Mutations in an antibody Fv directed at an archaeal DUF5659 protein

The site on this archaeal DUF5659 domain-containing protein posed a mixed chemical problem: a binder had to cover greasy helical surfaces, satisfy the backbone of a strand, and accommodate charges of both signs. All structures and binding effects described here were predicted by computation, not measured.

Target sequence: MRKIFMKNKKKQVAISDFYLAAFLRAKGFRLLKVEWDKNNPHRAFFVFEDKEGRESLIENFLFGKAKIEPKSFISAIKELKQLLHSNL

Starting Fv: VH: EVQLVESGGGLVRPGRSLRLSCTVSGFSISNLDMSWVRQAPGKGLEWISFISWGSPDGTKEYAASVKGRFTISRDDSKNIAYLQMNSLKTEDTAVYYCTRRVTISNSKSRSVLTVVWGQGTTVTVSS VL: DIQMTQSPSSLSASVGDRVTITCRTSQDIGDALAWYQQKPGKAPKLLIFDASTRKTGVPSRFSGSGSGTVFTLTISSLQPEDFAAYYCQQTYTDRTTFGQGTRLEIK

Modelled complex:
Amino acid sequence: MRKIFMKNKKKQVAISDFYLAAFLRAKGFRLLKVEWDKNNPHRAFFVFEDKEGRESLIENFLFGKAKIEPKSFISAIKELKQLLHSNL
Amino acid sequence: EVQLVESGGGLVRPGRSLRLSCTVSGFSISNLDMSWVRQAPGKGLEWISFISWGSPDGTKEYAASVKGRFTISRDDSKNIAYLQMNSLKTEDTAVYYCTRRVTISNSKSRSVLTVVWGQGTTVTVSS
Amino acid sequence: DIQMTQSPSSLSASVGDRVTITCRTSQDIGDALAWYQQKPGKAPKLLIFDASTRKTGVPSRFSGSGSGTVFTLTISSLQPEDFAAYYCQQTYTDRTTFGQGTRLEIK
């Protein structure tokens, strides 16, 4: 019997930094969930569907060469702040 | 750009206390993970403390060499991180750097990056 | 905590030489390793992260390799500005740790 179990979940990346997470969101990364640390309910990790080019984008953002459309970045910041204030 | 400036170093006698400050510009500290790293004269680098963003009571970690004596904290309204150093010993003599950290993880790896360093402040503990 | 052992502790070399510095870890850390350069009186400067990724602006003569428990930093042709201290750092845990350092001195 030849049955291929596809692991349908795409690779994920979790980001602790709010501004880096907003940058990736504004670059079109799909935000899958926000995970809270059970020992620190105010500490969040932003979990994205990973995709090719993530490493280069992170390096550019953290170390000074990133470019982004300003309204997209502002929108991402607002989206992430709203998720952090969710009561769910 | 994020800048970190340490202050509060100086000469103190063993058993005394000292508070270091790390003033942050560029970003709000309320969204930054902060850490302290020290370097004794002629020695290597030693991570000593970490505080996560999210609240003044964020997750805190300490190296065994300072646990119970040092306390990391943050005042988000002033954009300052602090290191309270109590019961100082001569082996605490070092340059103290504050740093910004970012954690990135996936199913294969976890990476705790130190992305910005301050210039350092010197603490000398001697009789 | 994860122990980091660098070798050699010090190294004398000439401009143009190829040097290799090794970092060994007490447990598997995947590729979660960074390399720093430090000159006297200055904060450490990140060279390489994730074992082999050069930070933007770092000259191509610096390269990192390895995974798991053994990692290397290679400088393929030493320049005068490369004489400094070098540190590895495991970046796998929040309780990050550094190697004891390697001092690279001019011969």

Numbering is sequential along each chain. Binder residues are marked heavy or light, and unmarked residues belong to the target. Each candidate was compared with its parent, the best design up to that point.

(1) In the presence of heavy S105R/S107D, predicted binding was enhanced, and this candidate became the parent. Heavy Arg105, in CDR-H3, kept the serine's backbone hydrogen bond to Ala14, while its longer side chain lay against Ala14 and Phe45 and formed a salt bridge with Glu35. Heavy Ser107 had grazed Gln12, and the aspartate found no steady partner. The arginine seemed the likelier contributor, although neither mutation was tested alone.

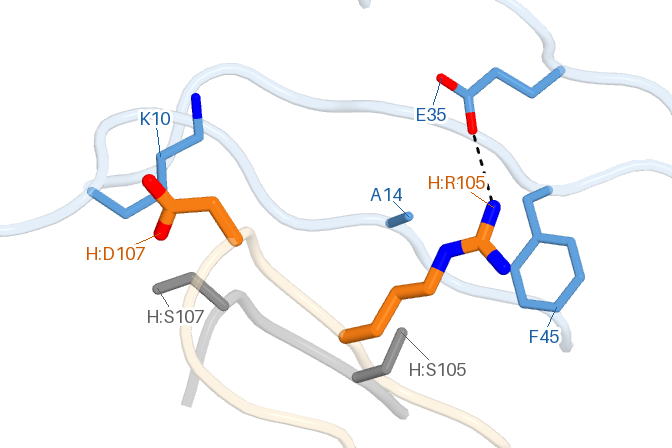
Heavy S105R/S107D near Lys10, Ala14, Glu35 and Phe45, with old side chains gray, new ones orange and target residues blue. Throughout, dashed lines are the polar contacts of just the one model drawn; a bond that most other predictions lack is treated as absent in the text.

(2) Grafting light D31Q onto the parent left its modelled grip about the same, and the parent was retained. Neither aspartate nor glutamine at this CDR-L1 position touched the target steadily, which probably explained why removing the charge mattered little.

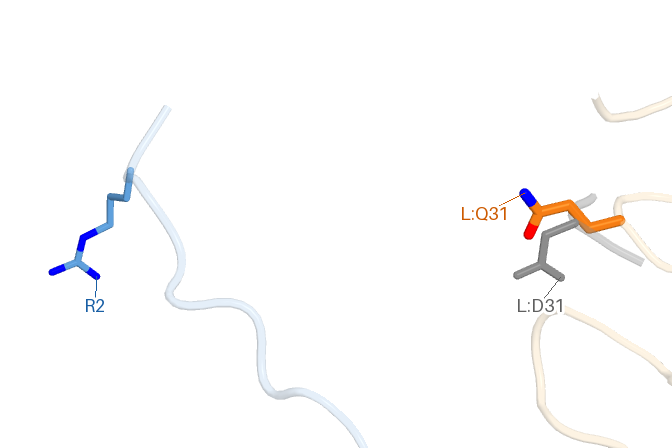
Light D31Q, shown with Arg2 of the target.

(3) Predicted affinity for heavy S28V/S52V went down, and the pair was discarded. Heavy Val28, in CDR-H1, preserved a backbone hydrogen bond to Tyr19 and added side-chain contact with it, although heavy Asn31 lost touch with that tyrosine. In CDR-H2, heavy Val52 still met Arg43 but could not make the serine's hydrogen bond to Asn40. Heavy Thr59 bonded to Asn40 instead, apparently without offsetting the losses.

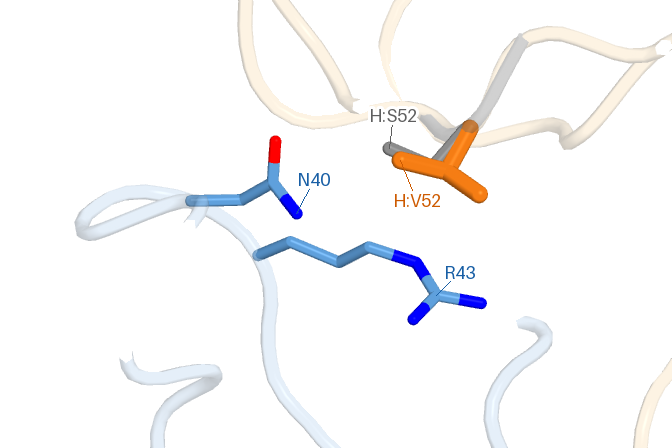
Heavy S52V beside Asn40 and Arg43.

(4) Heavy S52T was predicted to render the binder less potent, and was not kept. Threonine maintained contact with Arg43 but, despite its hydroxyl, did not bond to Asn40, and heavy Asn31 again lost Tyr19. A branched side chain may have fitted less comfortably than serine against this target loop.

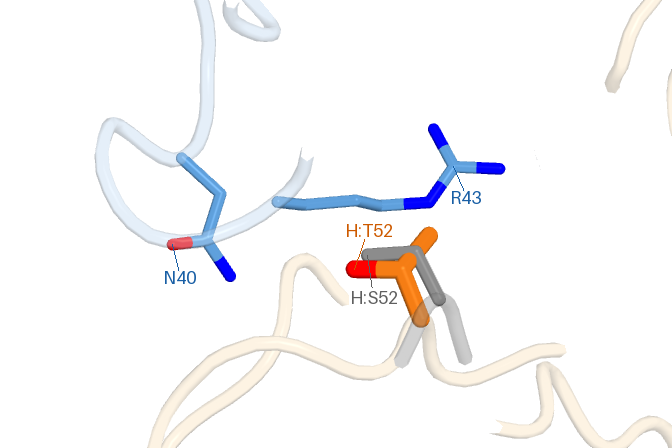
Heavy S52T beside Asn40 and Arg43.

(5) The heavy G58L/R100M variant lost much of its predicted affinity and was dropped. No reliable binding arrangement emerged. In the parent, heavy Arg100 of CDR-H3 formed a salt bridge with Asp17, which neutral methionine could not replace, and heavy Gly58 lay at the edge of Asn40, where leucine might have crowded the loop. Either mutation could have been responsible.

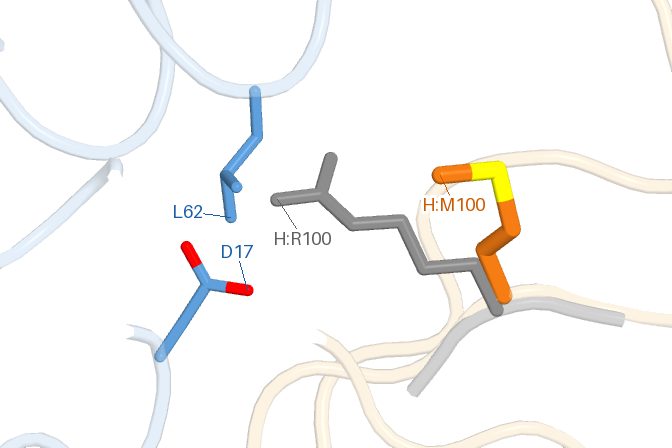
Heavy R100M near Asp17 and Leu62, with the variant laid onto the parent's pose.

(6) With heavy K108L and light K55Y present, computed binding was greatly diminished, and the parent stood. Heavy Leu108 brushed Lys11, where the lysine it replaced had made no lasting contact. Light Lys55, in CDR-L2, had rested against Phe63; tyrosine did likewise, reached Glu59 and hydrogen-bonded to the Phe63 backbone. Heavy Ser28 lost its backbone bond to Tyr19, but the contacts did not explain so large a decline.

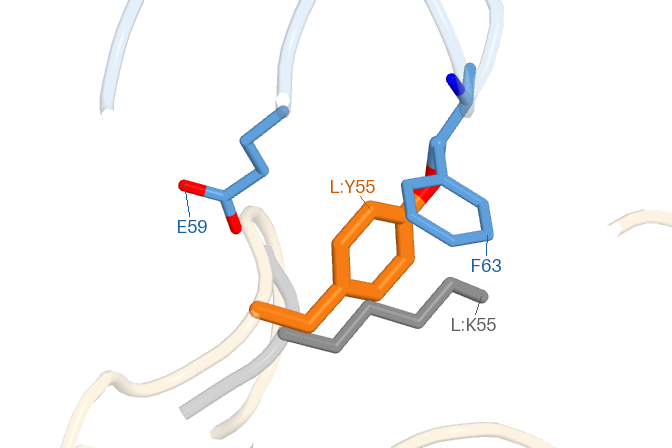
Light K55Y beside Glu59 and Phe63.

(7) Introducing heavy W53I/G54E/I104Y sharply loosened the predicted grip, and the candidate was rejected. Its placement on the target was too uncertain to interpret. Heavy Trp53 had spanned Arg43, Ala44, Phe46 and Leu84 and hydrogen-bonded to the Ser16 backbone, a role for which isoleucine lacked both the area and the side-chain donor. Heavy Gly54 had skirted Asn40 and His42, and heavy Ile104 had nestled among Ile15, Leu20 and Ile58. Larger residues might have crowded either place, but the three effects could not be separated.

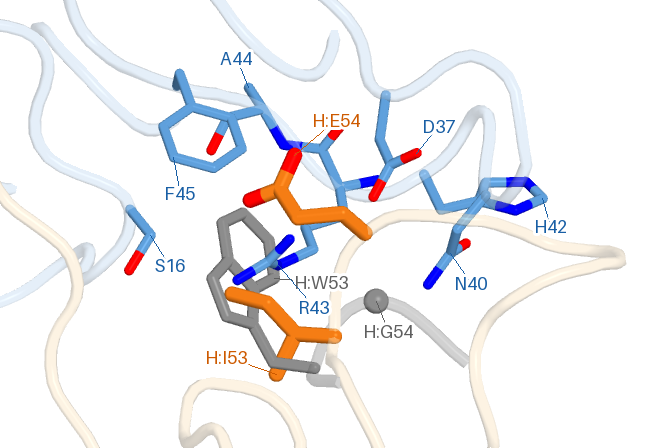
Heavy W53I/G54E laid onto the parent's pose, near Ser16, Asp37, Asn40, His42, Arg43, Ala44 and Phe45.

(8) Predicted affinity for heavy I104L fell, so isoleucine stayed. Leucine still touched Ile15 and Ile58 but no longer Leu20; elsewhere, heavy Asn31 lost Tyr19 and light Phe49 lost Glu59. Because the two side chains are isomers, the result suggested that this hydrophobic recess discriminated by shape.

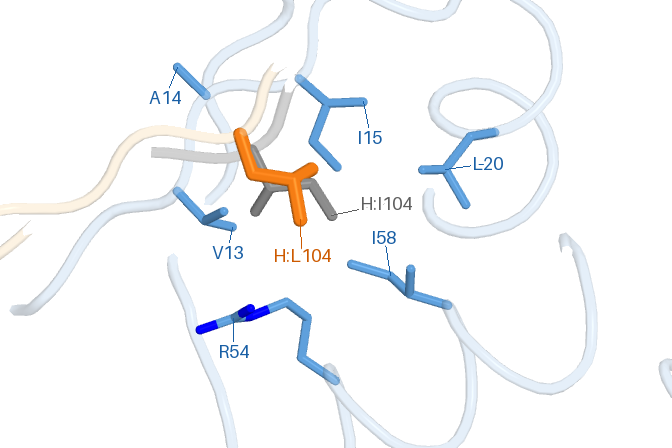
Heavy I104L among Val13, Ala14, Ile15, Leu20, Arg54 and Ile58.

(9) Heavy N31F/L32H/S52I left the binder about equally potent in the prediction, and the parent was unchanged. In CDR-H1, heavy Phe31 extended the asparagine's contacts with Phe18 and Tyr19 to Lys81 and Leu84, while heavy His32 met Tyr19 as leucine had. Heavy Ile52 stayed against Arg43 and traded the Asn40 hydrogen bond for simple contact, and the heavy Ser28 bond to Tyr19 disappeared. Gains and losses may have cancelled.

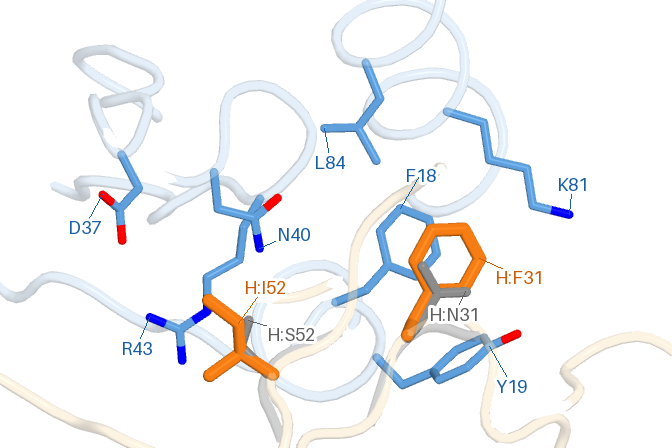
Heavy N31F/S52I with Phe18, Tyr19, Asp37, Asn40, Arg43, Lys81 and Leu84.

(10) The variant carrying heavy G54Q and light F49N lost considerable predicted affinity and was set aside. Heavy Gln54 went beyond the glycine's marginal contacts, meeting His42, Arg43 and Ala44 and bonding to the Ala44 backbone. Light Asn49, in the framework, gave up the phenylalanine's contact with Glu59. Heavy Ser28 and Leu32 lost their hold on Tyr19, heavy Val115 left Phe63, and light Asp94 approached the like-charged Asp37. Together these shifts suggested a less favorable seating of the Fv.

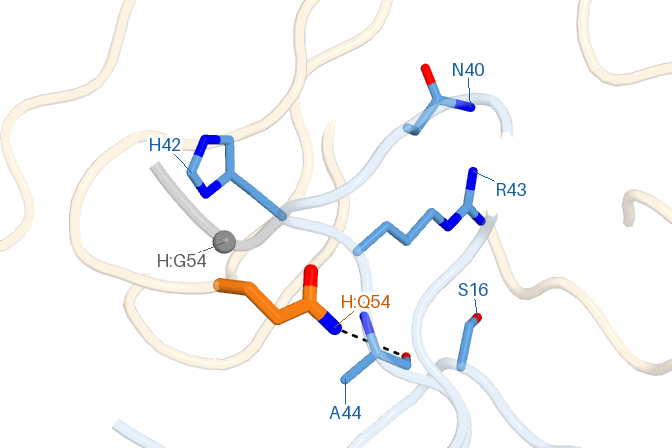
Heavy G54Q near Ser16, Asn40, His42, Arg43 and Ala44.

(11) In the presence of heavy I104S and light R54V, modelled binding was much weaker, and neither was adopted. Heavy Ser104 only skimmed Val13, Ala14 and Ile15, giving up the isoleucine's fit against Ile15, Leu20 and Ile58. Heavy Ser28, Asn31 and Leu32 also lost contacts with Tyr19. Light residue 54 remained at the fringe of Glu59 as either arginine or valine, so the vacated hydrophobic recess was the more plausible cause.

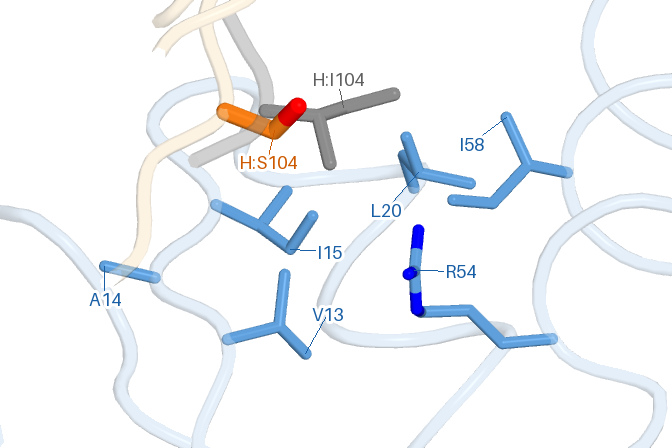
Heavy I104S among Val13, Ala14, Ile15, Leu20, Arg54 and Ile58.

(12) Grafting light F49N alone onto the parent loosened its computed grip, and phenylalanine was retained. Contact with Glu59 again vanished, as did that of heavy Leu32 with Tyr19 and heavy Val115 with Phe63, although light Lys55 now reached Glu59. The aromatic ring probably helped seat the binder against this helix. The decline was smaller than in candidate 10, implying that heavy G54Q had added to the loss there despite its new contacts.

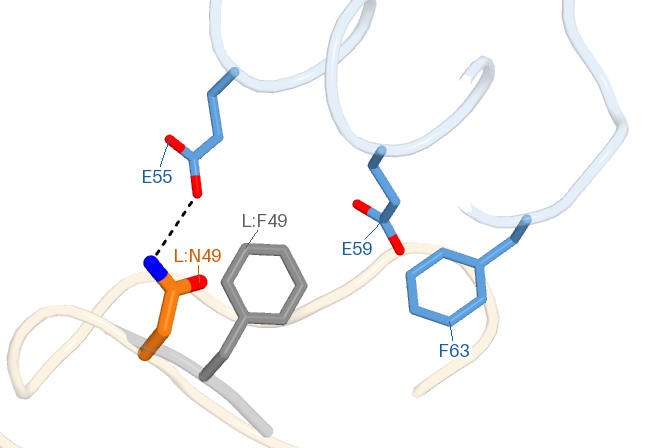
Light F49N near Glu55, Glu59 and Phe63.

(13) Predicted affinity for heavy R105Q/N106V with light R54N stayed about the same, and the parent was kept. Heavy Gln105 preserved the backbone bond to Ala14 but lost the arginine's side-chain contacts with Ala14, Phe45 and Glu35. Heavy Val106 settled against Lys11, Val13 and Arg54, where asparagine had been peripheral, and heavy Asp107 gained contact with Lys11 and a backbone bond to Gln12. Light Asn54 stayed marginal to Glu59. Closer pairing along the strand may have compensated for the missing arginine.

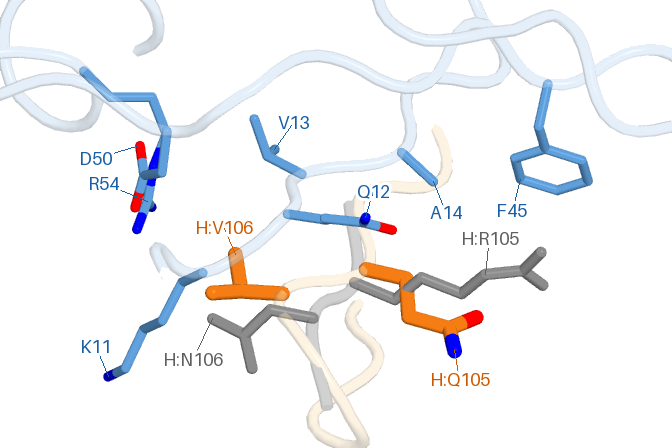
Heavy R105Q/N106V with Lys11, Gln12, Val13, Ala14, Phe45, Asp50 and Arg54.

(14) Heavy N31F alone was predicted to make the binder more potent, and this candidate became the parent. Phenylalanine kept the contacts with Phe18 and Tyr19 and added Lys81. Its ring presumably suited two aromatic neighbours and a lysine's aliphatic stem better than a small amide did. By inference, heavy L32H, heavy S52I or both had masked this benefit in candidate 9.

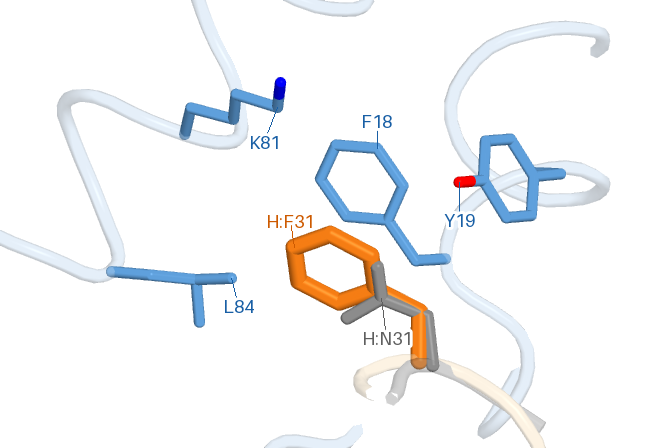
Heavy N31F with Phe18, Tyr19, Lys81 and Leu84.

(15) The variant with heavy F31L/D33N and light F49Y roughly kept its predicted affinity and did not displace the parent. Heavy Leu31 held Phe18 and Tyr19 but fell short of Lys81. Heavy Asn33 exchanged the aspartate's salt bridge to Arg43 for hydrogen bonds to Ser16, and light Asp94 paired with Arg43 instead. Light Tyr49 retained contact with Glu59 and Phe63 and added a hydrogen bond to Glu59, while heavy Ser52 and Trp53 lost their bonds to Asn40. The polar network seemed able to rearrange at little net cost.

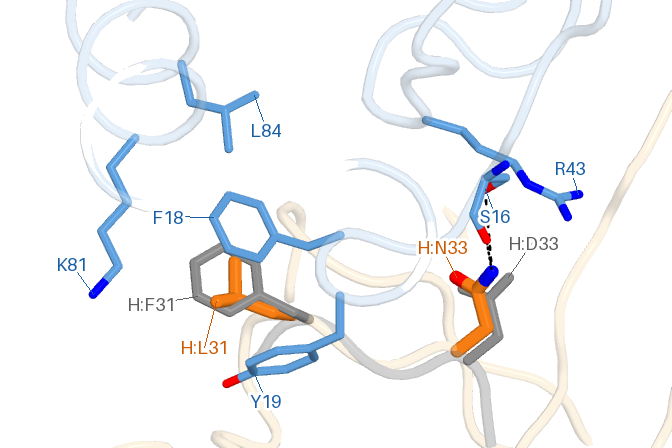
Heavy F31L/D33N with Ser16, Phe18, Tyr19, Arg43, Lys81 and Leu84.

(16) With heavy R101F/R110Q and light R54L, predicted binding was enhanced, and all three were carried forward. Neither CDR-H3 position touched the target steadily before or after, and light residue 54 remained on the margin of Glu59. The heavy Ser28 bond to Tyr19 and the heavy Arg105 salt bridge to Glu35 were lost, so the contacts did not explain the gain. Removing three positive charges may have eased repulsion from a lysine-rich target or altered loop conformation.

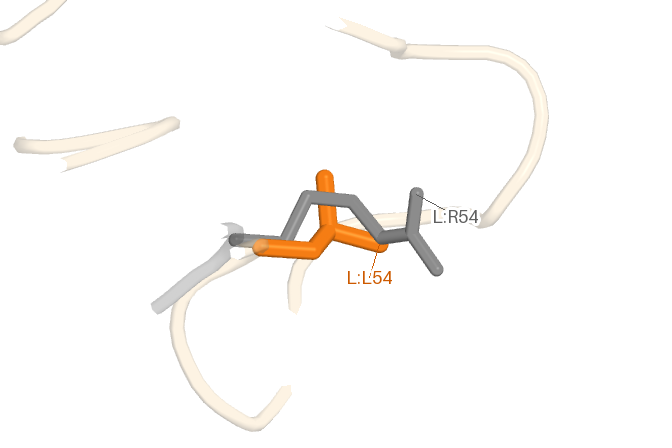
Light R54L, with no target residue close enough to be drawn.

Candidate 16 was the best design overall, with a confidently modelled interface and far better predicted binding than the starting Fv. It carried heavy N31F/R101F/S105R/S107D/R110Q and light R54L.

Final Fv: VH: EVQLVESGGGLVRPGRSLRLSCTVSGFSISFLDMSWVRQAPGKGLEWISFISWGSPDGTKEYAASVKGRFTISRDDSKNIAYLQMNSLKTEDTAVYYCTRFVTIRNDKSQSVLTVVWGQGTTVTVSS VL: DIQMTQSPSSLSASVGDRVTITCRTSQDIGDALAWYQQKPGKAPKLLIFDASTLKTGVPSRFSGSGSGTVFTLTISSLQPEDFAAYYCQQTYTDRTTFGQGTRLEIK

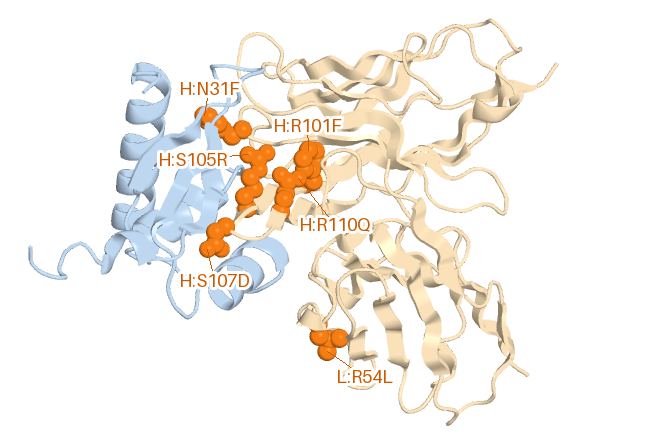
The final complex, with the target pale blue, the binder pale orange and side chains that differ from the start as orange spheres.

The predictions favored hydrophobic side chains matched to each patch: isoleucine at heavy 104 against Ile15 and Ile58, phenylalanine at heavy 31 against Phe18, Tyr19 and Lys81, and an aromatic ring at light 49, which joined light Leu46 and Lys55 and heavy Leu113 and Val115 around Phe63. Heavy Trp53 covered Phe46 and Leu84 in the best design, though its role was never isolated. Polar support came from backbone pairing of heavy residues 103 and 105 with Ser16 and Ala14, from heavy Arg100 opposite Asp17, and from light Thr56 at Glu59. Heavy Asp33 paired with Arg43, but this bridge, like the one to Glu35, appeared dispensable in some combinations. Small residues were preferred at heavy 52 and 54, and shedding peripheral arginines may have helped. The predictions argued against reshaping or shrinking heavy Ile104, placing a small polar residue at light 49, and assuming that extra contacts alone meant tighter binding.